The target is a transposase from Bacillales.

Target sequence: MMKIVTFKKRSIPVYYPVDQSMSVERFNDKLRELEMNFDFRKKWKRIKSVEMVRDVAILQYNDGTKLYLEVS

Starting nanobody, with each chain numbered sequentially: EVQLVESGGGLVQPGGSLRLSCAASGFTDDDYVMSWVRQAPGKGLEWVAVIFLDTGIIDYVDSVKGRFTISRDNAKKSLYLQMNSLRAEDTAVYYCARITEFGVVDLDSALDVRGQGTLVTVSS

Computed backbone of the complex, before any changes:
């Protein structure tokens, strides 16, 4: 399943399992917590896509490198 | 001001092909997601194809994978949908759309900016 998430004027696809549609909303809430975190904002500019797995957002960079972000 | 104009619809037999065009003007750096959506007679909007212009990511609804191809001509600022192996169930009004909502967006949600649509009829 896929939804679009927009944060800091950047829109990306977020993929999620059919039984975890609310995980995308929890990911969006986590992004709002990080809105003023300059370290994260620099990383966000390079993220291509996100895959949700339970309580973890797997953020993929263009080069295939991954950032793991725990959500509630 | 952003303006979207769709064209290329028509009557085609099953198995045929059509290429839809979307002329787009007034795009800014904030316009990084474009899509094709469709509305069959008496049905709601269905997302068909999406392109993330800054990353080059492309995705399709499962029912059109392998048959439809979304593309963009950067020089002309045009969006295209090549439709091959058309079926009766592809009959719909097709819209070119820009995703403008912030936060979490479903692809077939109401869209702020779309054209008037172009009718595709697939019939014997």
């Amino acid at each position: 399943m896929m939804k679009i998430v927009t944060f800091k004027k950047r829109s990306i696809p977020v993929y999620y399992p059919v039984d975890q549609s609310m995980s995308v909303e929890r990911f969006n809430d986590k992004l709002r917590e990080l809105e003023m975190n300059f370290d994260f904002r620099k990383k966000w500019k390079r993220i291509k896509s996100v895959e949700m797995v339970r309580d973890v957002a797997i953020l993929q960079y263009n080069d295939g490198t991954k950032l793991y972000l725990e959500v509630s | 001001e952003v303006q979207l104009v769709e064209s290329g619809g028509g009557l085609v037999q099953p198995g045929g092909s059509l290429r839809l065009s979307c002329a787009a003007s007034g795009f800014t750096d904030d316009d990084y997601v474009m899509s094709w959506v469709r509305q069959a007679p008496g049905k709601g909007l269905e997302w068909v194809a999406v392109i993330f212009l800054d990353t080059g990511i492309i995705d399709y609804v499962d029912s059109v994978k392998g048959r439809f191809t979304i593309s963009r001509d950067n020089a002309k600022k045009s969006l295209y949908l090549q439709m091959n192996s058309l079926r009766a169930e592809d009959t719909a009004v097709y819209y070119c759309a820009r995703i403008t909502e912030f936060g979490v967006v479903d692809l077939d949600s109401a869209l702020d900016v779309r054209g008037q649509g172009t009718l595709v009829t697939v019939s014997s």

Every structure and outcome here is a computed prediction, not a measurement.

## Trial 1

Does the V33E+V104N variant lose affinity for the target?

Prediction: Yes, a great deal. Binder V104, in CDR3, rests against target K3, V24, E25 and N28, while V33, in CDR1, grazes target I4 and S11. The variant has no reliable placement, perhaps because polar groups are costly to bury where these valines sit. The starting design remains the running best.

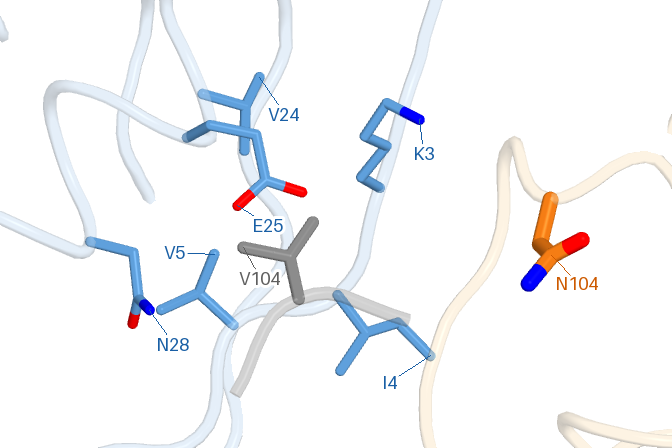
V104N overlaid on the earlier pose, with the old side chain gray, the new one orange and target residues, including K3, V24, E25 and N28, blue. These views use one predicted model apiece and draw its polar contacts as dashes; the discussion ignores those that don't recur across predictions.

## Trial 2

Would V50A+L107W be a step backward for this binder?

Prediction: Yes, binding worsens. Binder L107 lies against target M2 and I4, and V50, in CDR2, brushes M2. Tryptophan may crowd this patch while alanine leaves a gap, but the variant's pose is uncertain. Neither mutation is kept.

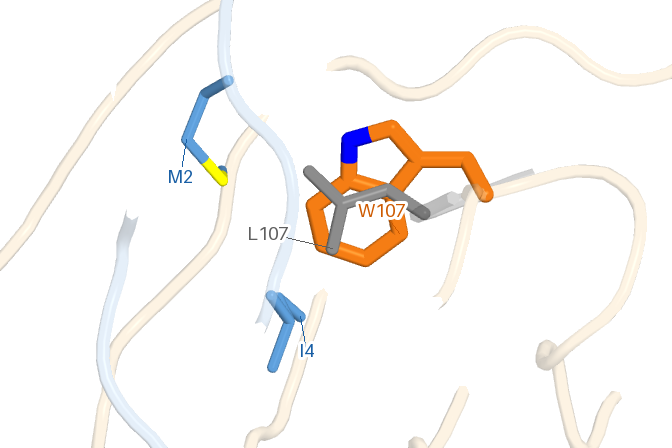
L107W beside target M2 and I4.

## Trial 3

Does D30A+F52D+D54E make the binder less effective?

Prediction: Yes, far less effective. Binder F52 covers target M2, I4, S11, I12 and P13, D54 forms a salt bridge with target R10, and D30 has no lasting contact. No convincing pose emerges, plausibly because a charge replaces the ring on a mostly hydrophobic surface. The running best stands.

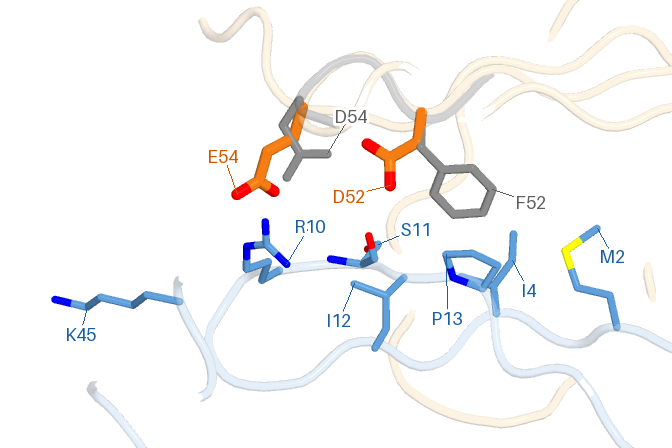
F52D+D54E overlaid on the earlier pose, near target I4, R10 and P13.

## Trial 4

Does the binder bind the target better with I58T+F102G?

Prediction: Yes, better. Binder F102 leans on target T6, which glycine only skims, and position 58 has no stable contact before or after. The contacts do not explain the gain. Both mutations enter the running best.

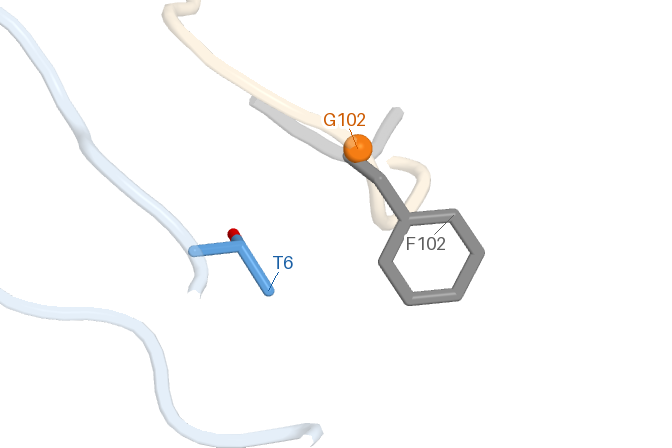
F102G beside target T6.

## Trial 5

Does V50W+T55F+D59F make a better or a worse binder?

Prediction: A much worse binder. In CDR2, V50 brushes target M2, D59 rests on it, and T55 meets target K48. Three aromatic side chains may overfill this space, and the variant cannot be placed reliably. It is set aside.

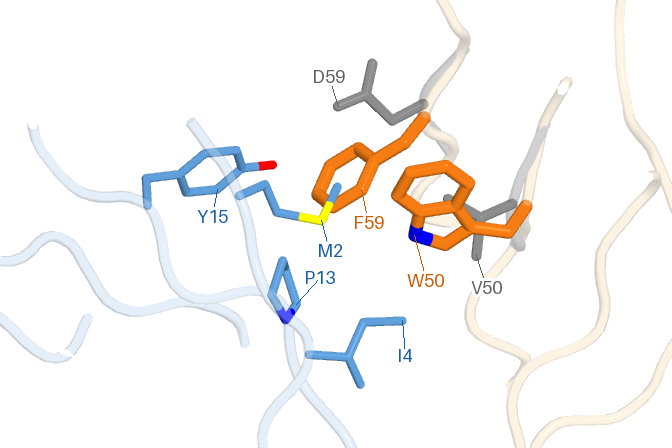
V50W+D59F overlaid on the earlier pose, near target M2, I4, P13 and Y15.

## Trial 6

Does the L53Q+E101Q variant lose affinity?

Prediction: No, it gains affinity. Binder E101 only grazes target T6, whereas Q101 hydrogen-bonds to target S11. Position 53 has no steady contact either way. Binder D31 gains a hydrogen bond to the S11 backbone, and the G102 backbone gains one to T6. An amide can donate as well as accept hydrogen bonds, which may suit this polar patch. Both mutations are kept.

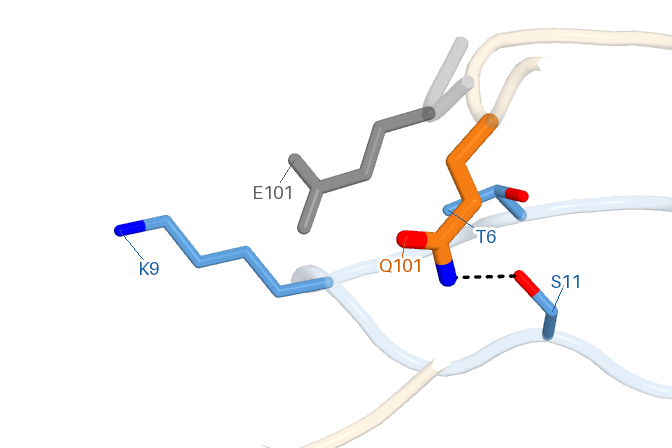
E101Q near target T6, K9 and S11.

## Trial 7

Would V33A+Q101N be a step backward?

Prediction: Yes, a large one. Binder V33 now sits against target I4, and Q101 bonds to target S11. Both replacements are shorter and may fail to reach, though the pose is too uncertain to tell. Neither is kept.

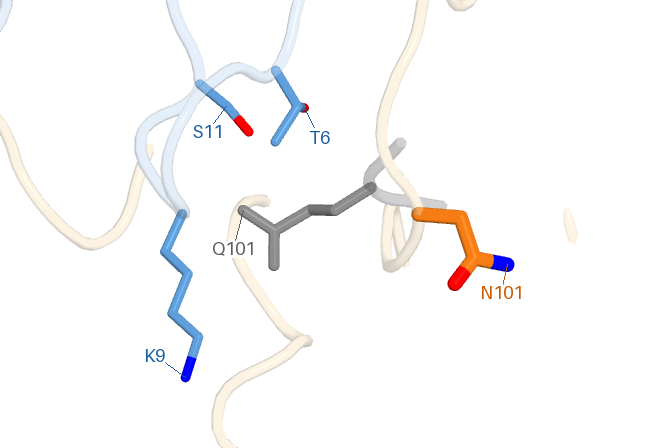
Q101N near target T6, K9 and S11.

## Trial 8

Does M34D+I57K+Q101E render the binder less effective?

Prediction: Yes, much less, and its placement becomes uncertain. Binder I57 lies against target P13 and K48, which could repel a lysine. Q101E removes the amide that bonds to target S11. Binder M34 has no steady target contact, but usually faces a nanobody's core, where charge could disturb folding. The running best stands.

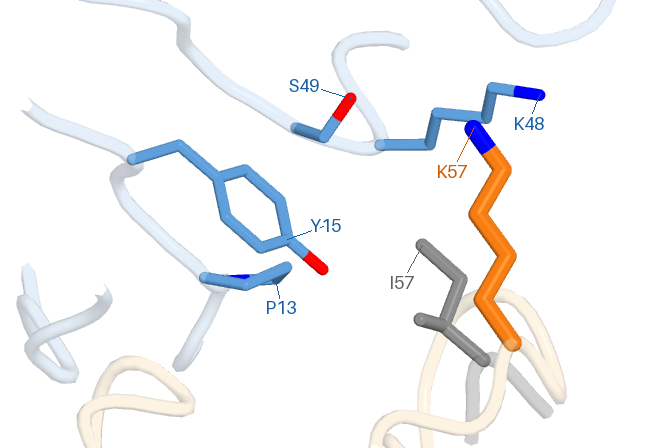
I57K overlaid on the earlier pose, near target P13 and K48.

## Trial 9

Does the binder bind better with V33A+V104W?

Prediction: No, far worse. Alanine may weaken binder V33's contact with target I4, while tryptophan may be too large for V104's niche between target K3 and the helix carrying V24, E25 and N28. No dependable pose results, and both are dropped.

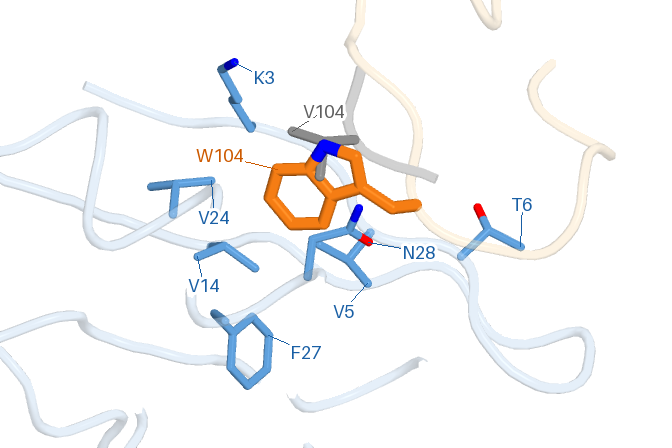
V104W among target K3, V24, F27 and N28.

## Trial 10

Would you expect a better or a worse binder from I57L+D106S+L107F?

Prediction: A worse binder. Binder L57 keeps target P13 but loses K48, and S106 cannot reproduce D106's salt bridge with target K3. Binder F107 still covers target M2 and I4, and V104 adds target V5. The losses seem to outweigh that addition, and the variant is dropped.

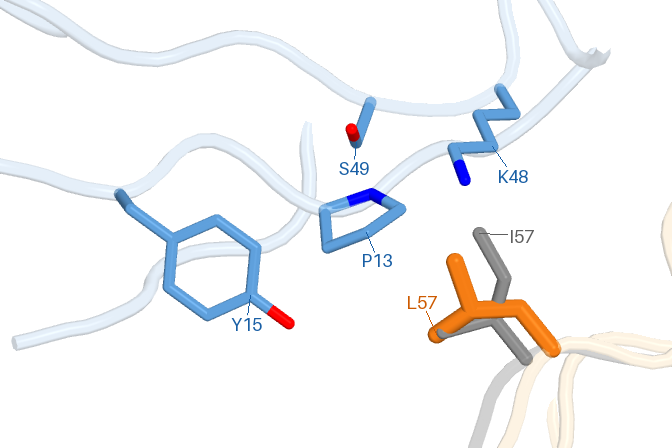
I57L near target P13 and K48.

## Trial 11

Does the V50D+F52T+V105Q variant lose affinity?

Prediction: Yes, heavily, with no trustworthy pose. Threonine probably cannot match binder F52's spread over target M2, I4 and S11 to P13, and D50 would put charge beside M2. Binder V105 bonds to I4 through its backbone, so glutamine's effect is harder to judge. None is kept.

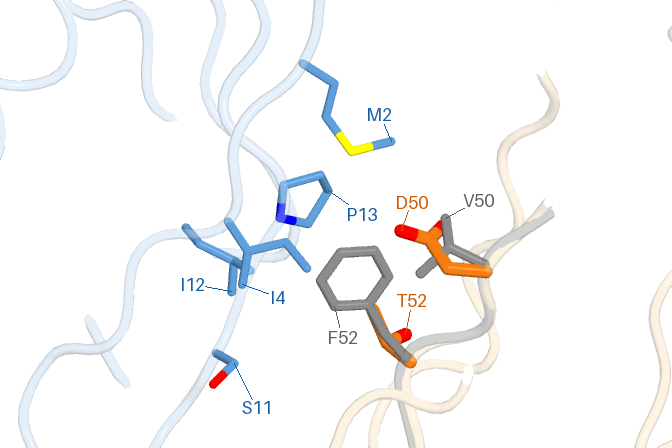
V50D+F52T overlaid on the earlier pose, near target M2, I4 and P13.

## Trial 12

Would T55P+L107P set this binder back?

Prediction: No, it is a step forward. Binder position 55 gives up target K48, and 107 keeps target M2 but releases I4. Binder Q53 gains hydrogen bonds to the backbones of target K9 and S11, and framework W47 settles against M2. Meanwhile binder D31, D54 and D59 lose their links to target S11, R10 and M2, respectively. The prolines may stiffen the loops in a useful shape, and both are carried forward.

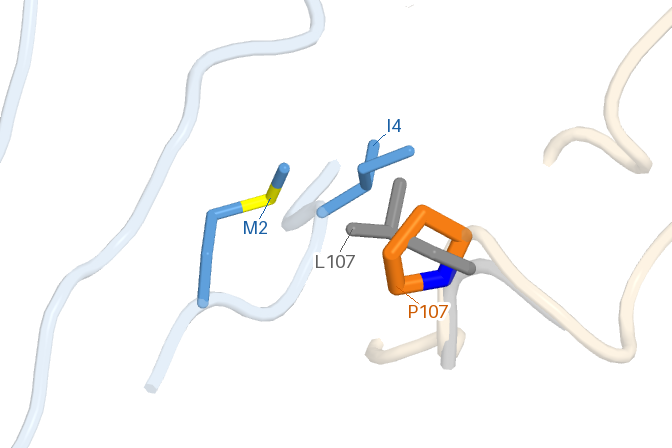
L107P beside target M2 and I4.

## Trial 13

Does I57W+V104Y leave the binder less effective?

Prediction: Yes, far less. Binder I57 fits against target P13 and K48, and V104 against target K3, V5 and the helix. Large rings may overcrowd these sites, although the variant has no clear pose to inspect. The running best is unchanged.

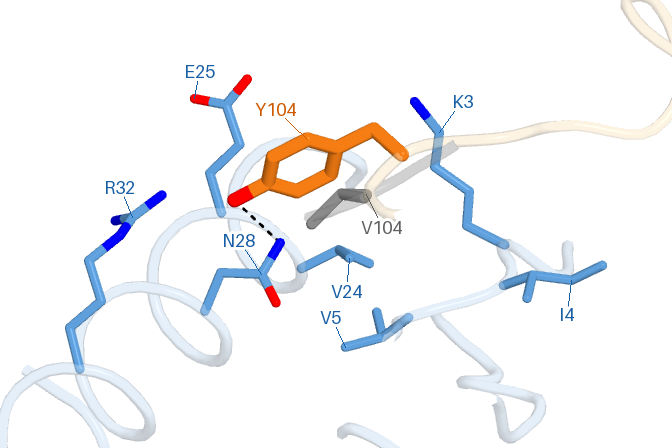
V104Y among target K3, V5, V24, E25 and N28.

## Trial 14

Does the binder bind better with D29F+A110G+L111S?

Prediction: Yes, better. None of these CDR1 and CDR3 positions touches the target consistently, before or after, and binder V105 loses some packing against target I4. The contacts leave the improvement unexplained. All three join the running best.

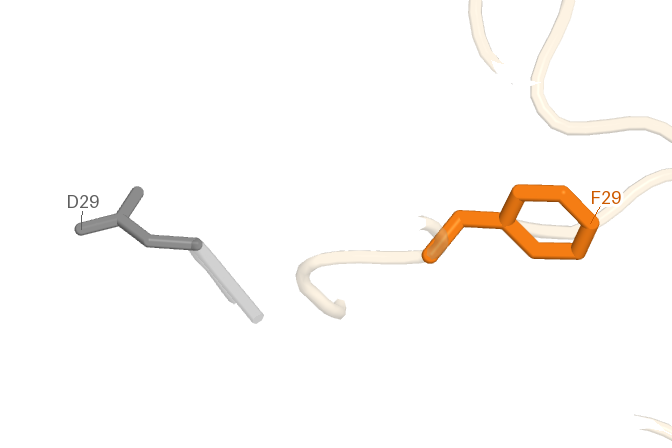
D29F, with the old binder overlaid on the new pose and no target residue close enough to draw.

## Trial 15

Is the binder better or worse with I57D+G102Q?

Prediction: Much worse. Binder D57 loses target P13 and only skims K48, suggesting that an opposite charge cannot replace isoleucine's packing. Position 102 loses its light touch on target T6, and binder Q53 loses its packing and backbone bond with target S11, though V105 again rests on target I4. Neither mutation is kept.

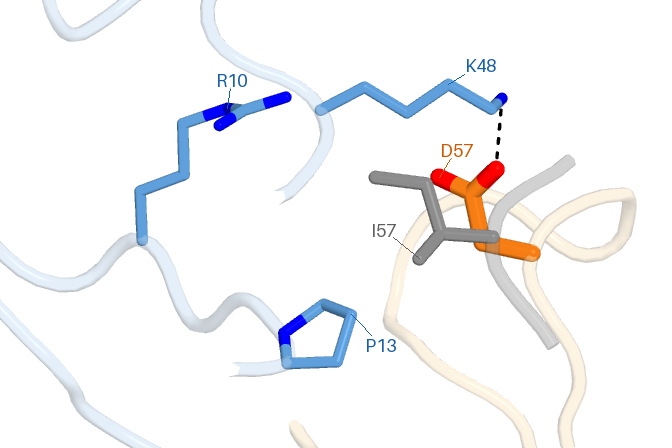
I57D near target R10, P13 and K48.

## Trial 16

Does V33R+G102S+G103Y cost the binder affinity?

Prediction: Yes, a lot, and no reliable pose remains. Binder G103 pairs backbone to backbone with target T6, which G102 grazes. Added side chains may distort this stretch, while arginine brings bulk and charge to V33's contact with target I4. All three are dropped.

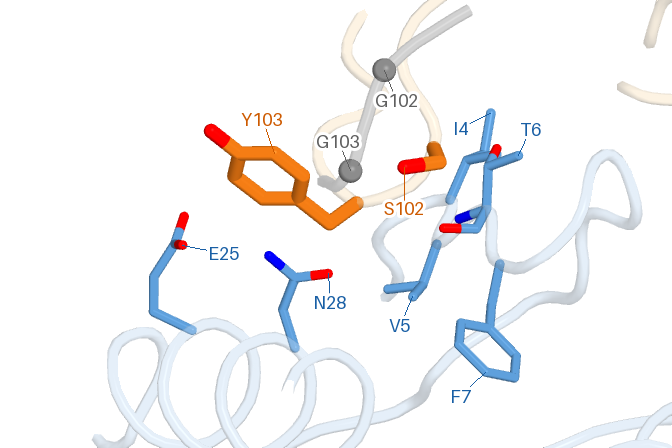
G102S+G103Y overlaid on the earlier pose, near target I4, V5, T6 and F7.

## Trial 17

Would Q53L+G102Y be a step backward?

Prediction: Yes, binding worsens sharply. Binder Q53 nestles against target S11 and hydrogen-bonds to its backbone and side chain, whereas leucine makes no lasting contact. Y102 still only grazes target T6. The pose shifts, and binder V33 loses target I4. The missing hydrogen bonds probably contribute, and the running best stands.

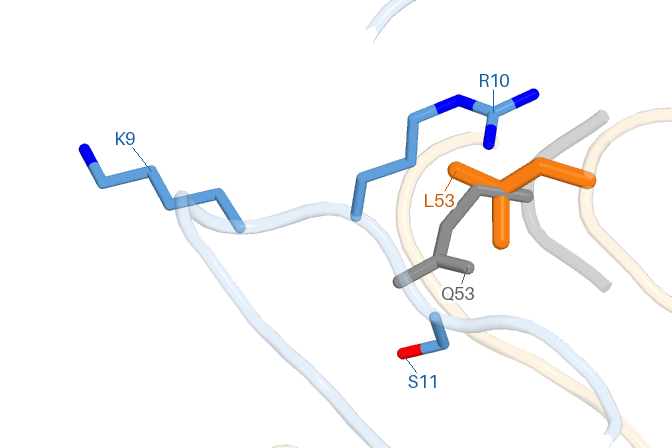
Q53L near target K9, R10 and S11.

## Trial 18

Does G103A+V104L render the binder less effective?

Prediction: No, about equally effective. Binder A103 preserves the backbone bond with target T6, and L104 keeps target K3 and E25 while losing V24 and N28. Modest aliphatic changes seem tolerable here, but the pair is not adopted.

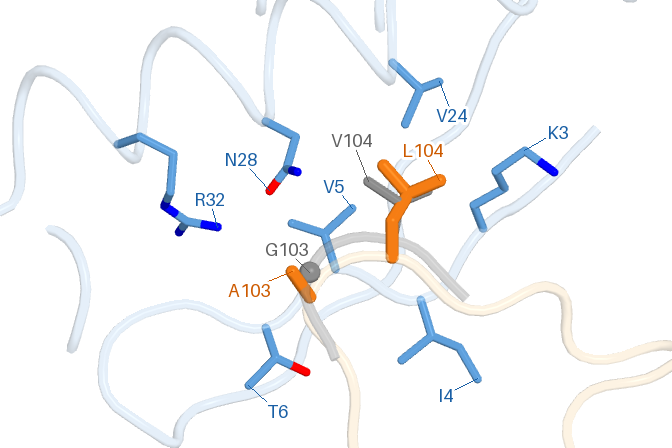
G103A+V104L near target K3, T6, V24 and N28.

## The overall best

The design from trial 14 is predicted to bind far better than the start, with a confidently modelled interface. It carries D29F+L53Q+T55P+I58T+E101Q+F102G+L107P+A110G+L111S.

Final sequence: EVQLVESGGGLVQPGGSLRLSCAASGFTFDDYVMSWVRQAPGKGLEWVAVIFQDPGITDYVDSVKGRFTISRDNAKKSLYLQMNSLRAEDTAVYYCARITQGGVVDPDSGSDVRGQGTLVTVSS

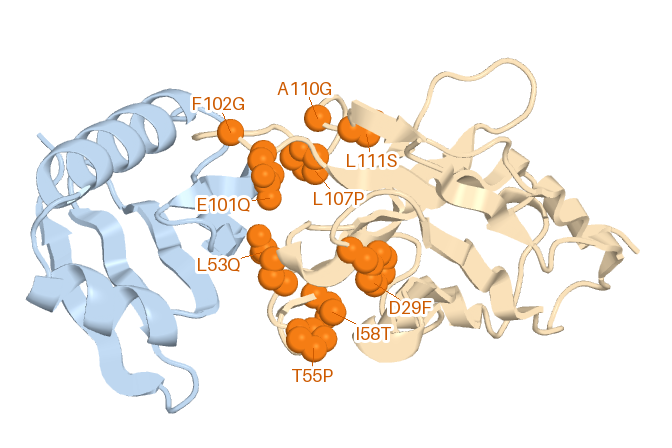
The final complex, with the target pale blue, the binder pale orange and the mutated side chains as orange spheres.

## What this target wants

The predictions favor hydrophobic cover for the target's strands: aromatic binder F52 over target I4 and S11 to P13, aliphatic V33 and I99 on target I4, I57 on target P13 and K48, and W47 and compact P107 on target M2. Binder G103 and V105 pair with the backbone of target T6 and I4, while a modest aliphatic side chain at 104 faces the helix.

Around this core, they favor hydrogen bonds from binder Q53 to target S11 and D59 to target Y15, with acidic D54 and D106 opposite target R10 and K3.

Variants that put charge at binder 33, 50, 52 or 57, or aromatic rings at 50, 57, 104 or 107, are all predicted to bind worse. Because the mutations come in groups, each preference for a single position remains an inference.